Designing an antibody against a bacterial ferredoxin subunit

This site on the ferredoxin subunit of a bacterial non-heme iron oxygenase posed a problem of mixed chemistry. Built mostly from loops, it placed hydrophobic side chains close to small polar residues, exposed backbone and an acidic stretch of strand. An antibody Fv had to cover the greasy parts without leaving buried polar groups unpartnered. All structures and outcomes here were computed rather than measured, with each mutation judged by how a predictive model rated the interface.

The target sequence: MAMEKIAKLEDIPEGTMQHVEVGLEDVAIYHTSDGVYATSDVCTHASEQLSRGRLDGCIVACPKHGGKFDVRTGAAVAFPCVIPLQTFPVEIRDGMVYVDVD

The starting Fv, numbered sequentially along each chain: VH: EVQLVQSGAEVKKPGESLKISCKGSGYTFANSQISWVRQMPGKGLEWMGFIFVKVSDTNYAPSFQGQVTISADKSISTAYLQWSSLKASDTAMYYCARLTIRRRGIALDSWGQGTLVTVSS VL: DIQMTQSPSSLSASVGDRVTITCRASQSIDDRLAWYQQKPGKAPKLLIYAASSLQSGVPSRFSGSGSGTDFTLTISSLQPEDFATYYCQQLLTVPLTFGQGTKVEIK

This is the structural model for those sequences.
């Protein structure tokens, strides 16, 4: 149980995402209308930062080839992405975002 | 300790069905992807497909599409490989392996001990 | 499908030798390449991921290099326990294809 404090929630407006490094992991934090989620920031198809792409609801599009993932589950939902993303547990405590990278 | 424990060796006849299992422990099984890998006697490794357990999404190599079924039961942390009608050419060692998807860490990092399937008349 | 071609198919070397095994992808896979060791009767064991990153618990005499299409596994000083077959695997897209293997025999 290694939750790490990584950002202020107010610094990640709804509809946006932010890159953070947590331990050895590159993590993307997504602030959606459904909640706050975290996945690996590394697209499994192209090694691009997903946080540099687009976030539309809970769907992030990789900036290079346009593949897409559901940030809630990590599932690949549009070709050429097929391998899902690693997801990480998120908690919000006192306006701060905490993530467990295992 | 991450572990994948496979069901025991099988001796079958052509035309019979078979379902072999791979039980995961030491991690959150539902968040994992499990690949199945075939190794025919004296031959190399062949990737058959994977299941993303969380959403039950499967992907098969073209040569195995329609030949086998990959499934999982999250409640008992178990993945399965299944044939509806075995052939003699299905004789092989079958491994399950966990796909790790981390920063620059995409690989099969944990492997089951293997299940030997022998199909002969 | 991305084809993975290893060379040589087999080799024989003495303890202490530097051993190099190559793997070529039929198209660019960036650094999405893993190396595995398999000893007779055993499951494969991950050695290298992301082309050059050493898996925890793997001896430092193993190293990986390359990106794009050409990759190399190097054993800097071969030990008796390194008798095995080595496989590369591309992890860019499905099917997640393996090379055909390289058998290393200790002379």
């Amino acid at each position: 149980m290694a939750m790490e404090k990584i950002a202020k929630l107010e610094d990640i407006p709804e509809g946006t995402m932010q890159h953070v490094e947590v331990g050895l992991e590159d993590v993307a934090i997504y602030h959606t209308s459904d909640g706050v989620y975290a996945t690996s920031d590394v697209c499994t198809h192209a090694s691009e930062q997903l946080s540099r792409g687009r976030l539309d609801g809970c769907i992030v599009a990789c900036p290079k080839h346009g593949g897409k993932f559901d940030v809630r589950t990590g599932a690949a939902v549009a070709f050429p992405c097929v391998i899902p993303l690693q997801t990480f547990p998120v908690e919000i405590r006192d306006g701060m975002v905490y993530v467990d990278v295992d | 300790e991450v572990q994948l424990v496979q069901s025991g060796a099988e001796v079958k006849k052509p035309g019979e069905s078979l379902k072999i299992s791979c039980k995961g422990s030491g991690y959150t099984f539902a968040n994992s992807q499990i690949s199945w890998v075939r190794q025919m006697p004296g031959k190399g490794l062949e990737w058959m497909g994977f299941i993303f357990v969380k959403v039950s999404d499967t992907n098969y190599a073209p040569s195995f599409q329609g030949q086998v079924t990959i499934s999982a039961d999250k409640s008992i942390s178990t993945a399965y490989l299944q044939w509806s009608s075995l052939k003699a050419s299905d004789t092989a060692m079958y491994y399950c392996a966990r796909l790790t998807i981390r920063r620059r860490g995409i690989a099969l990092d944990s492997w089951g001990q293997g299940t030997l399937v022998t199909v002969s008349s | 499908d991305i084809q993975m071609t290893q060379s040589p198919s087999s080799l024989s070397a003495s303890v202490g030798d530097r051993v190099t095994i190559t793997c070529r992808a039929s198209q660019s896979i960036d650094d999405r390449l893993a190396w595995y060791q398999q000893k007779p009767g055993k499951a494969p064991k991950l050695l290298i991921y992301a082309a050059s990153s050493l898996q925890s618990g793997v001896p430092s005499r193993f190293s990986g290099s390359g990106s794009g299409t050409d990759f190399t596994l190097t054993i800097s000083s071969l030990q008796p326990e390194d008798f095995a077959t080595y496989y590369c695997q591309q992890l860019l897209t499905v099917p997640l294809t393996f090379g055909q293997g390289t058998k290393v025999e200790i002379k």

At the outset, heavy-chain CDR-H2 lay over target T73, A75 and the hydrophobic V82, I83 and P84. CDR-H3 reached the target's acidic E25 and D26, while light-chain CDR-L1 met the target loop from C43 to S47. Each variant was made from, and compared with, the best design so far, called the working design.

The first mutation was heavy-chain F50E, at a CDR-H2 phenylalanine that packed against target I83 and P84. The predicted effect was strongly negative, and the model could no longer place the antibody with confidence. A carboxylate against these hydrocarbon side chains would probably shed water and find no partner in return.

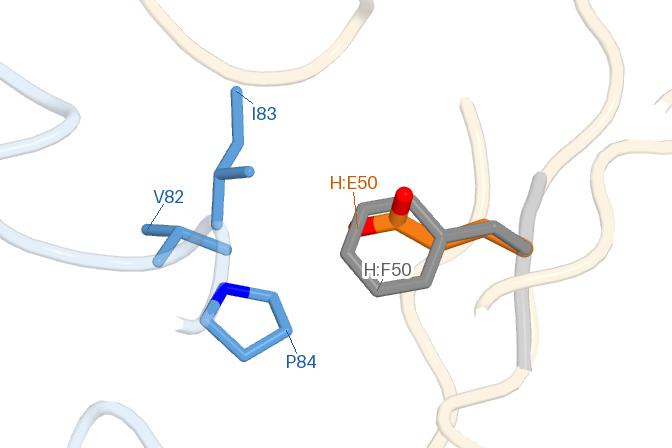
Heavy-chain F50E is overlaid on the starting pose near target V82, I83 and P84, with the old side chain gray, the new one orange and target residues blue. Only one of the repeated predictions is pictured each time, with dashes for its possible hydrogen bonds; the discussion ignores those that don't recur across predictions.

Heavy-chain F52W enlarged a nearby ring that rested on target T73, A75 and P84. This variant scored far below the working design and gave no reliable pose. Tryptophan preserved the aromatic character, so the likely difficulty was fitting its broader, fused rings among those residues.

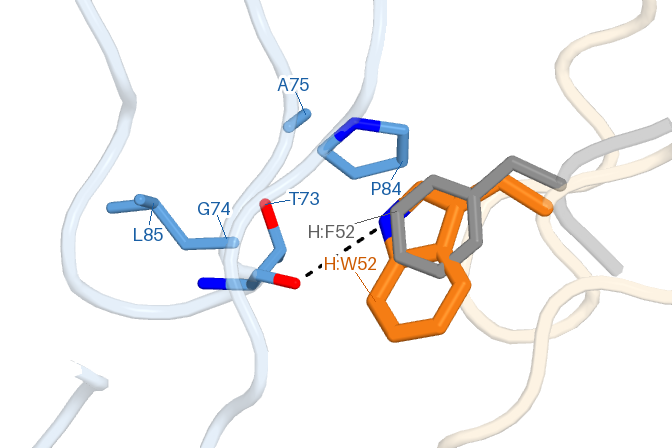
Heavy-chain F52W is shown with target T73, G74, A75, P84 and L85.

In CDR-L1, light-chain R32H replaced an arginine that hydrogen-bonded to target S47 and the backbone of C43 and T44, and also packed on T44. The change was predicted to be damaging. Histidine kept only the S47 bond. On the heavy chain, I101 shifted from target I83 to Q86, and R102 lost its packing on Q86. A short, mostly neutral ring may have been a poor substitute for a long, flexible cation.

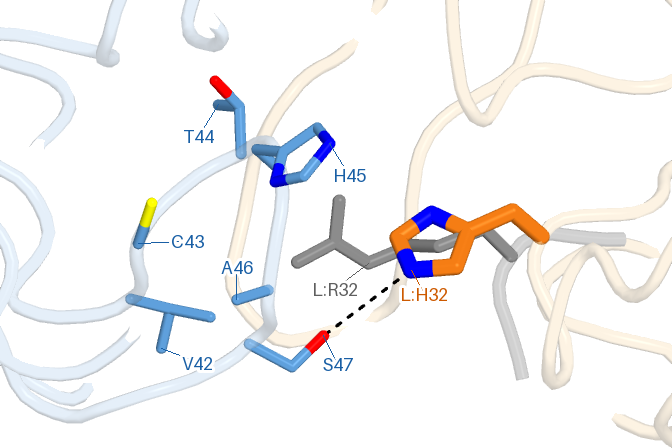
Light-chain R32H is shown beside the target loop from V42 to S47.

Light-chain D30I altered an aspartate in the same loop that had no consistent contact with the target. It scored level with the working design and was not kept. The isoleucine did pack on target A46, but so small a patch at the rim presumably offered little.

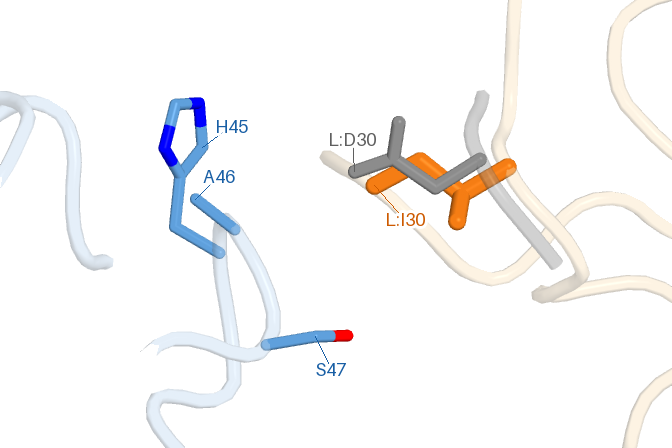
Light-chain D30I is shown with target H45, A46 and S47.

The next variant combined heavy-chain R103Q + light-chain D30E. The CDR-H3 arginine had packed on target L24 and E25, bonded through its backbone to E25 and formed a salt bridge with D26, whereas the aspartate had no steady partner. The pair was predicted to be tolerated, without enough gain to be adopted. Heavy-chain Q103 hydrogen-bonded to target E25 and the D26 backbone and packed on E25 and V42, while light-chain E30 bonded to the side chain and backbone of target S47. Heavy-chain I106 picked up target I83, but heavy-chain R102 lost its hold on target E25 and V101. Gains and losses may have cancelled, although the two mutations could not be judged separately.

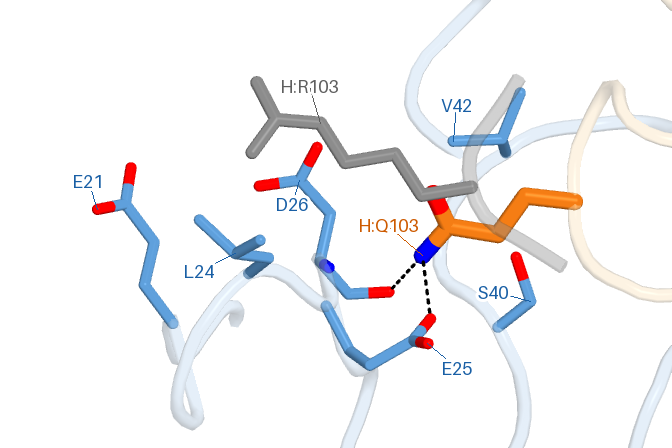
Heavy-chain R103Q is shown with target E21, L24, E25, D26, S40 and V42.

Heavy-chain N59K lengthened a CDR-H2 residue that packed on target V82. The predicted effect was neutral, so asparagine stayed. Lysine only grazed V82, heavy-chain I106 gained contact with target I83, and heavy-chain R103 lost its backbone bond to target E25. The asparagine's contact was probably a minor one.

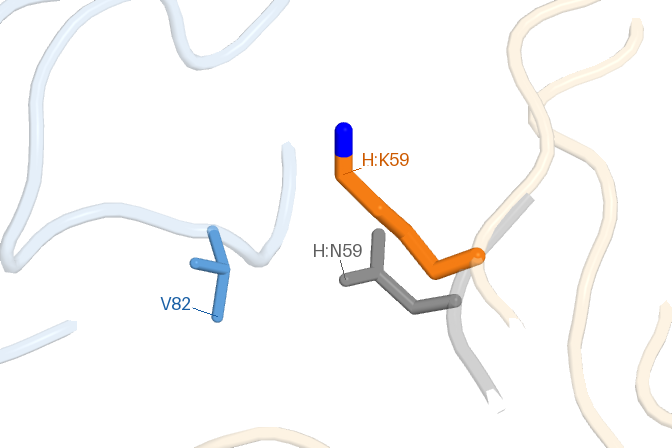
Heavy-chain N59K is shown next to target V82.

Heavy-chain R102Y removed a CDR-H3 arginine that packed on target E25 and Q86, formed a salt bridge with E25 and hydrogen-bonded to the backbone of target V101. It was predicted to be severely damaging, and no dependable pose emerged. Tyrosine could supply neither the charge nor the spread of hydrogen-bond donors in a guanidinium group, which plausibly explained the loss.

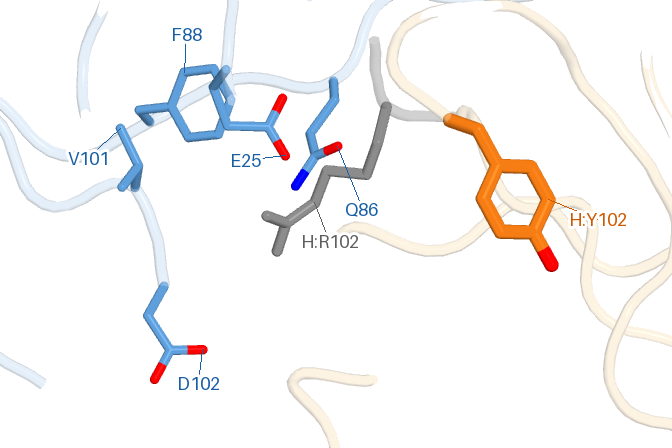
Heavy-chain R102Y is shown with target E25, Q86, F88, V101 and D102.

Light-chain D31E extended another CDR-L1 aspartate with no lasting target contact. The variant scored about the same as the working design and was set aside. Glutamate found no partner either, as might be expected of a solvent-facing position. On the heavy chain, I106 gained target I83 and R102 lost its packing on target Q86.

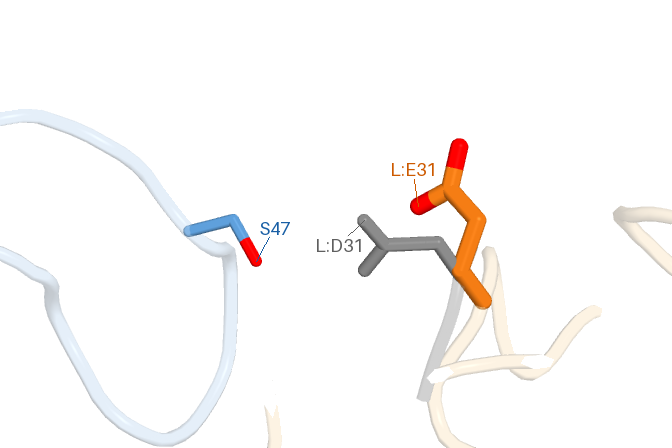
Light-chain D31E is shown near target S47.

Heavy-chain F52Y + R103Y changed both the ring lying on target T73, A75 and P84 and the arginine that met target L24, E25 and D26. This variant scored above the working design and replaced it. Heavy-chain Y52 retained the packing on A75 and P84 and added a hydrogen bond to the T73 backbone. Heavy-chain Y103 packed on L24 and E25, without the salt bridge or the backbone bond. Unlike tryptophan, tyrosine at 52 may have preserved the fit while offering a well-placed hydroxyl, but the gain could be credited only to the pair.

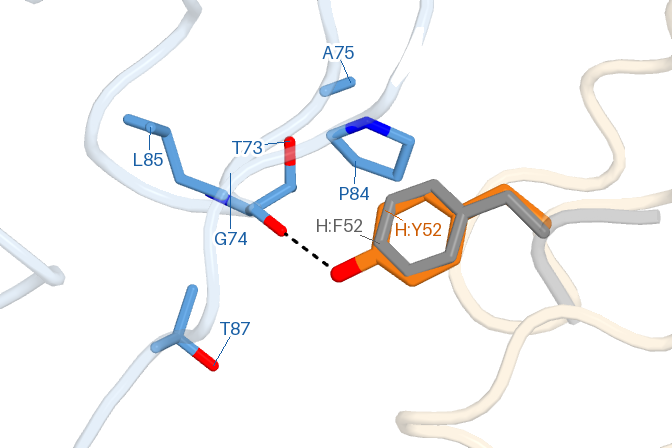
Heavy-chain F52Y is shown with target T73, G74, A75, P84, L85 and T87.

On that background, heavy-chain R102L again replaced the arginine that engaged target E25, Q86 and the V101 backbone. The predicted effect was negative, and the mutation was dropped. Leucine made no stable target contact. Together with the tyrosine result, this suggested that the position needed arginine's charge and polar reach, for which hydrophobic bulk was no substitute.

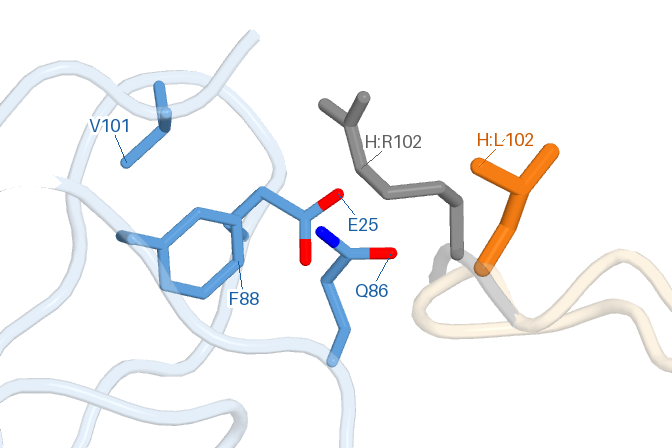
Heavy-chain R102L is shown with target E25, Q86, F88 and V101.

Heavy-chain V55G stripped away a CDR-H2 side chain that packed on target T73. The variant scored far below the working design, with no trustworthy placement on the target. That modest contact hardly explained so large a drop. Glycine may also have loosened the loop that presented heavy-chain Y52.

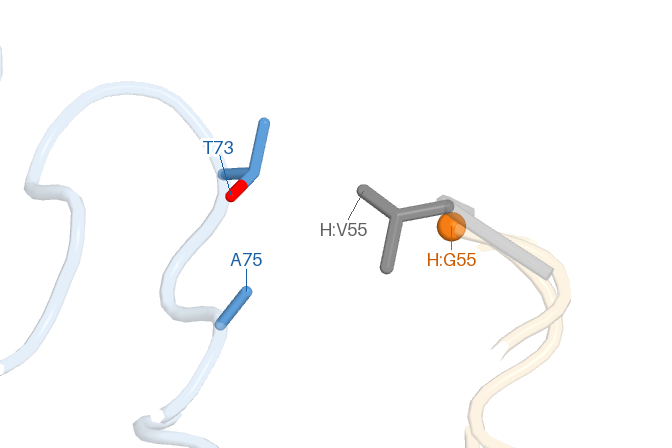
Heavy-chain V55G is shown with target T73 and A75.

Heavy-chain I101T changed a CDR-H3 isoleucine that by then only brushed target I83, P84 and Q86. It was predicted to be advantageous and joined the working design. Threonine hydrogen-bonded to the backbone of Q86, and heavy-chain Y103 gained a backbone bond to target E25. A smaller, still branched residue with a hydroxyl apparently suited this exposed backbone better than loosely packed hydrocarbon.

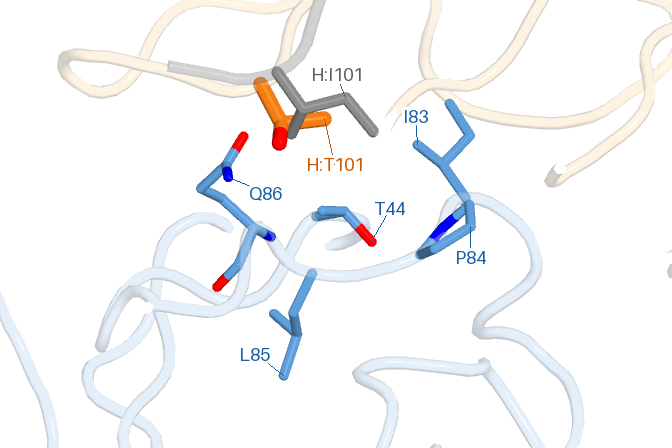
Heavy-chain I101T is shown with target T44, I83, P84, L85 and Q86.

Light-chain L91R + L96E put opposite charges in place of two CDR-L3 leucines, each in glancing contact with target I83. The predicted effect was sharply negative, leaving the pose uncertain. Charges beside I83 could have been costly to bury, or could have disturbed packing between the antibody chains. Either mutation, or both, might have been responsible.

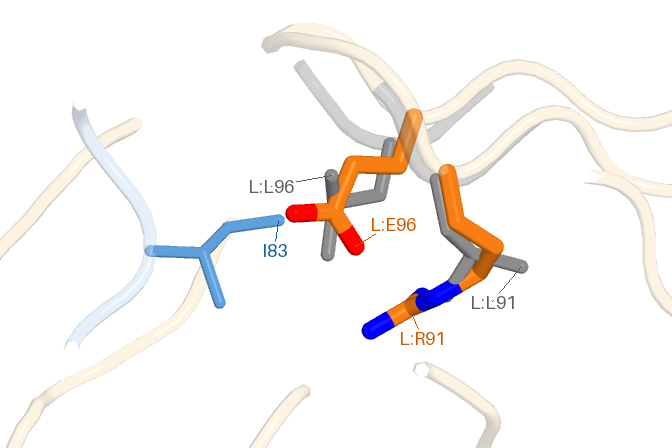
Light-chain L91R + L96E is shown with target I83.

Light-chain R32K revisited the arginine that bonded to target S47 and the C43 and T44 backbone and packed on T44. It was predicted to be tolerated, though with no advantage, and arginine remained. Like histidine, lysine kept only the S47 bond, so the lost contacts alone could not explain why histidine had fared worse. Positive charge or flexibility may have mattered more, although the two were tested on different backgrounds.

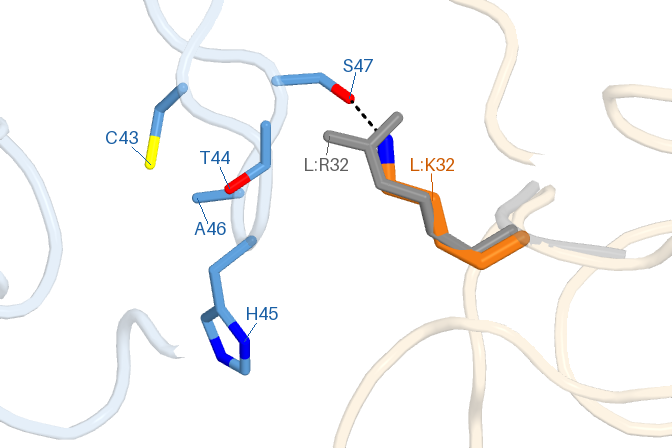
Light-chain R32K is shown with target C43, T44, H45, A46 and S47.

In CDR-H1, heavy-chain Q33I replaced a glutamine that packed on target P84. The variant scored above the working design and was carried forward. Isoleucine touched the same proline, so the benefit probably came from the quality of that contact, with hydrocarbon replacing a polar amide against a nonpolar ring.

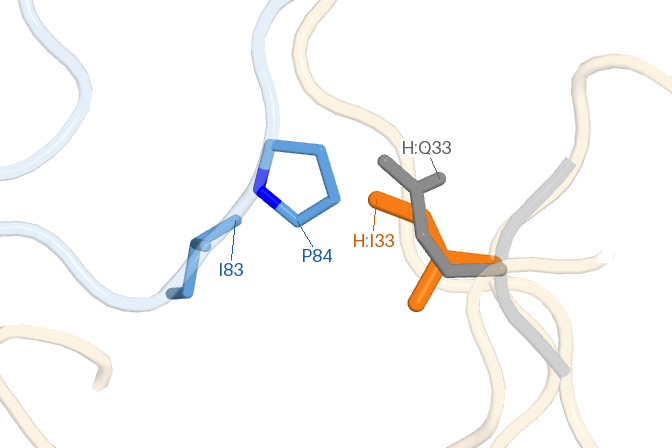
Heavy-chain Q33I is shown with target I83 and P84.

The best design overall thus carried heavy-chain Q33I + F52Y + I101T + R103Y, with the light chain unchanged. It scored far above the start, and its interface was predicted with confidence. In that model, heavy-chain R104 supplied the salt bridge to target D26, and heavy-chain K54 hydrogen-bonded to target T87.

The final sequence: VH: EVQLVQSGAEVKKPGESLKISCKGSGYTFANSIISWVRQMPGKGLEWMGFIYVKVSDTNYAPSFQGQVTISADKSISTAYLQWSSLKASDTAMYYCARLTTRYRGIALDSWGQGTLVTVSS VL: DIQMTQSPSSLSASVGDRVTITCRASQSIDDRLAWYQQKPGKAPKLLIYAASSLQSGVPSRFSGSGSGTDFTLTISSLQPEDFATYYCQQLLTVPLTFGQGTKVEIK

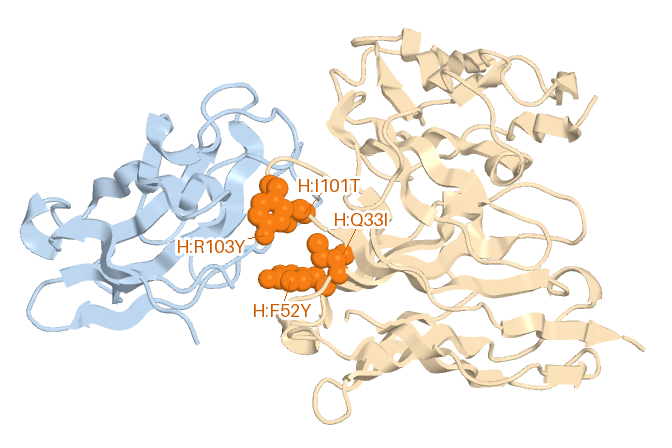
The final complex is shown with the target pale blue, the antibody pale orange and the side chains that differ from the start as orange spheres.

For this target, the predictions favored a nonpolar cover over V82, I83 and P84, provided by heavy-chain I33 and F50 and flanked by the light-chain CDR-L3 leucines. Around target T73 they favored a single aromatic ring at heavy-chain 52 and the valine at 55. Exposed target backbone was well served by hydroxyls, from heavy-chain T101 at Q86 and possibly Y52 at T73. Target E25 called for arginine at heavy-chain 102, whereas 103 accepted glutamine or tyrosine in the combinations tried. At light-chain 32, a long cation, either arginine or lysine, suited the target loop around S47. The substitutions at light-chain 30 and 31 and heavy-chain 59 made little difference. The predictions argued against charges beside target I83 and P84, tryptophan at heavy-chain 52, glycine at heavy-chain 55, histidine at light-chain 32, and trading heavy-chain R102 for a hydrophobic or aromatic side chain.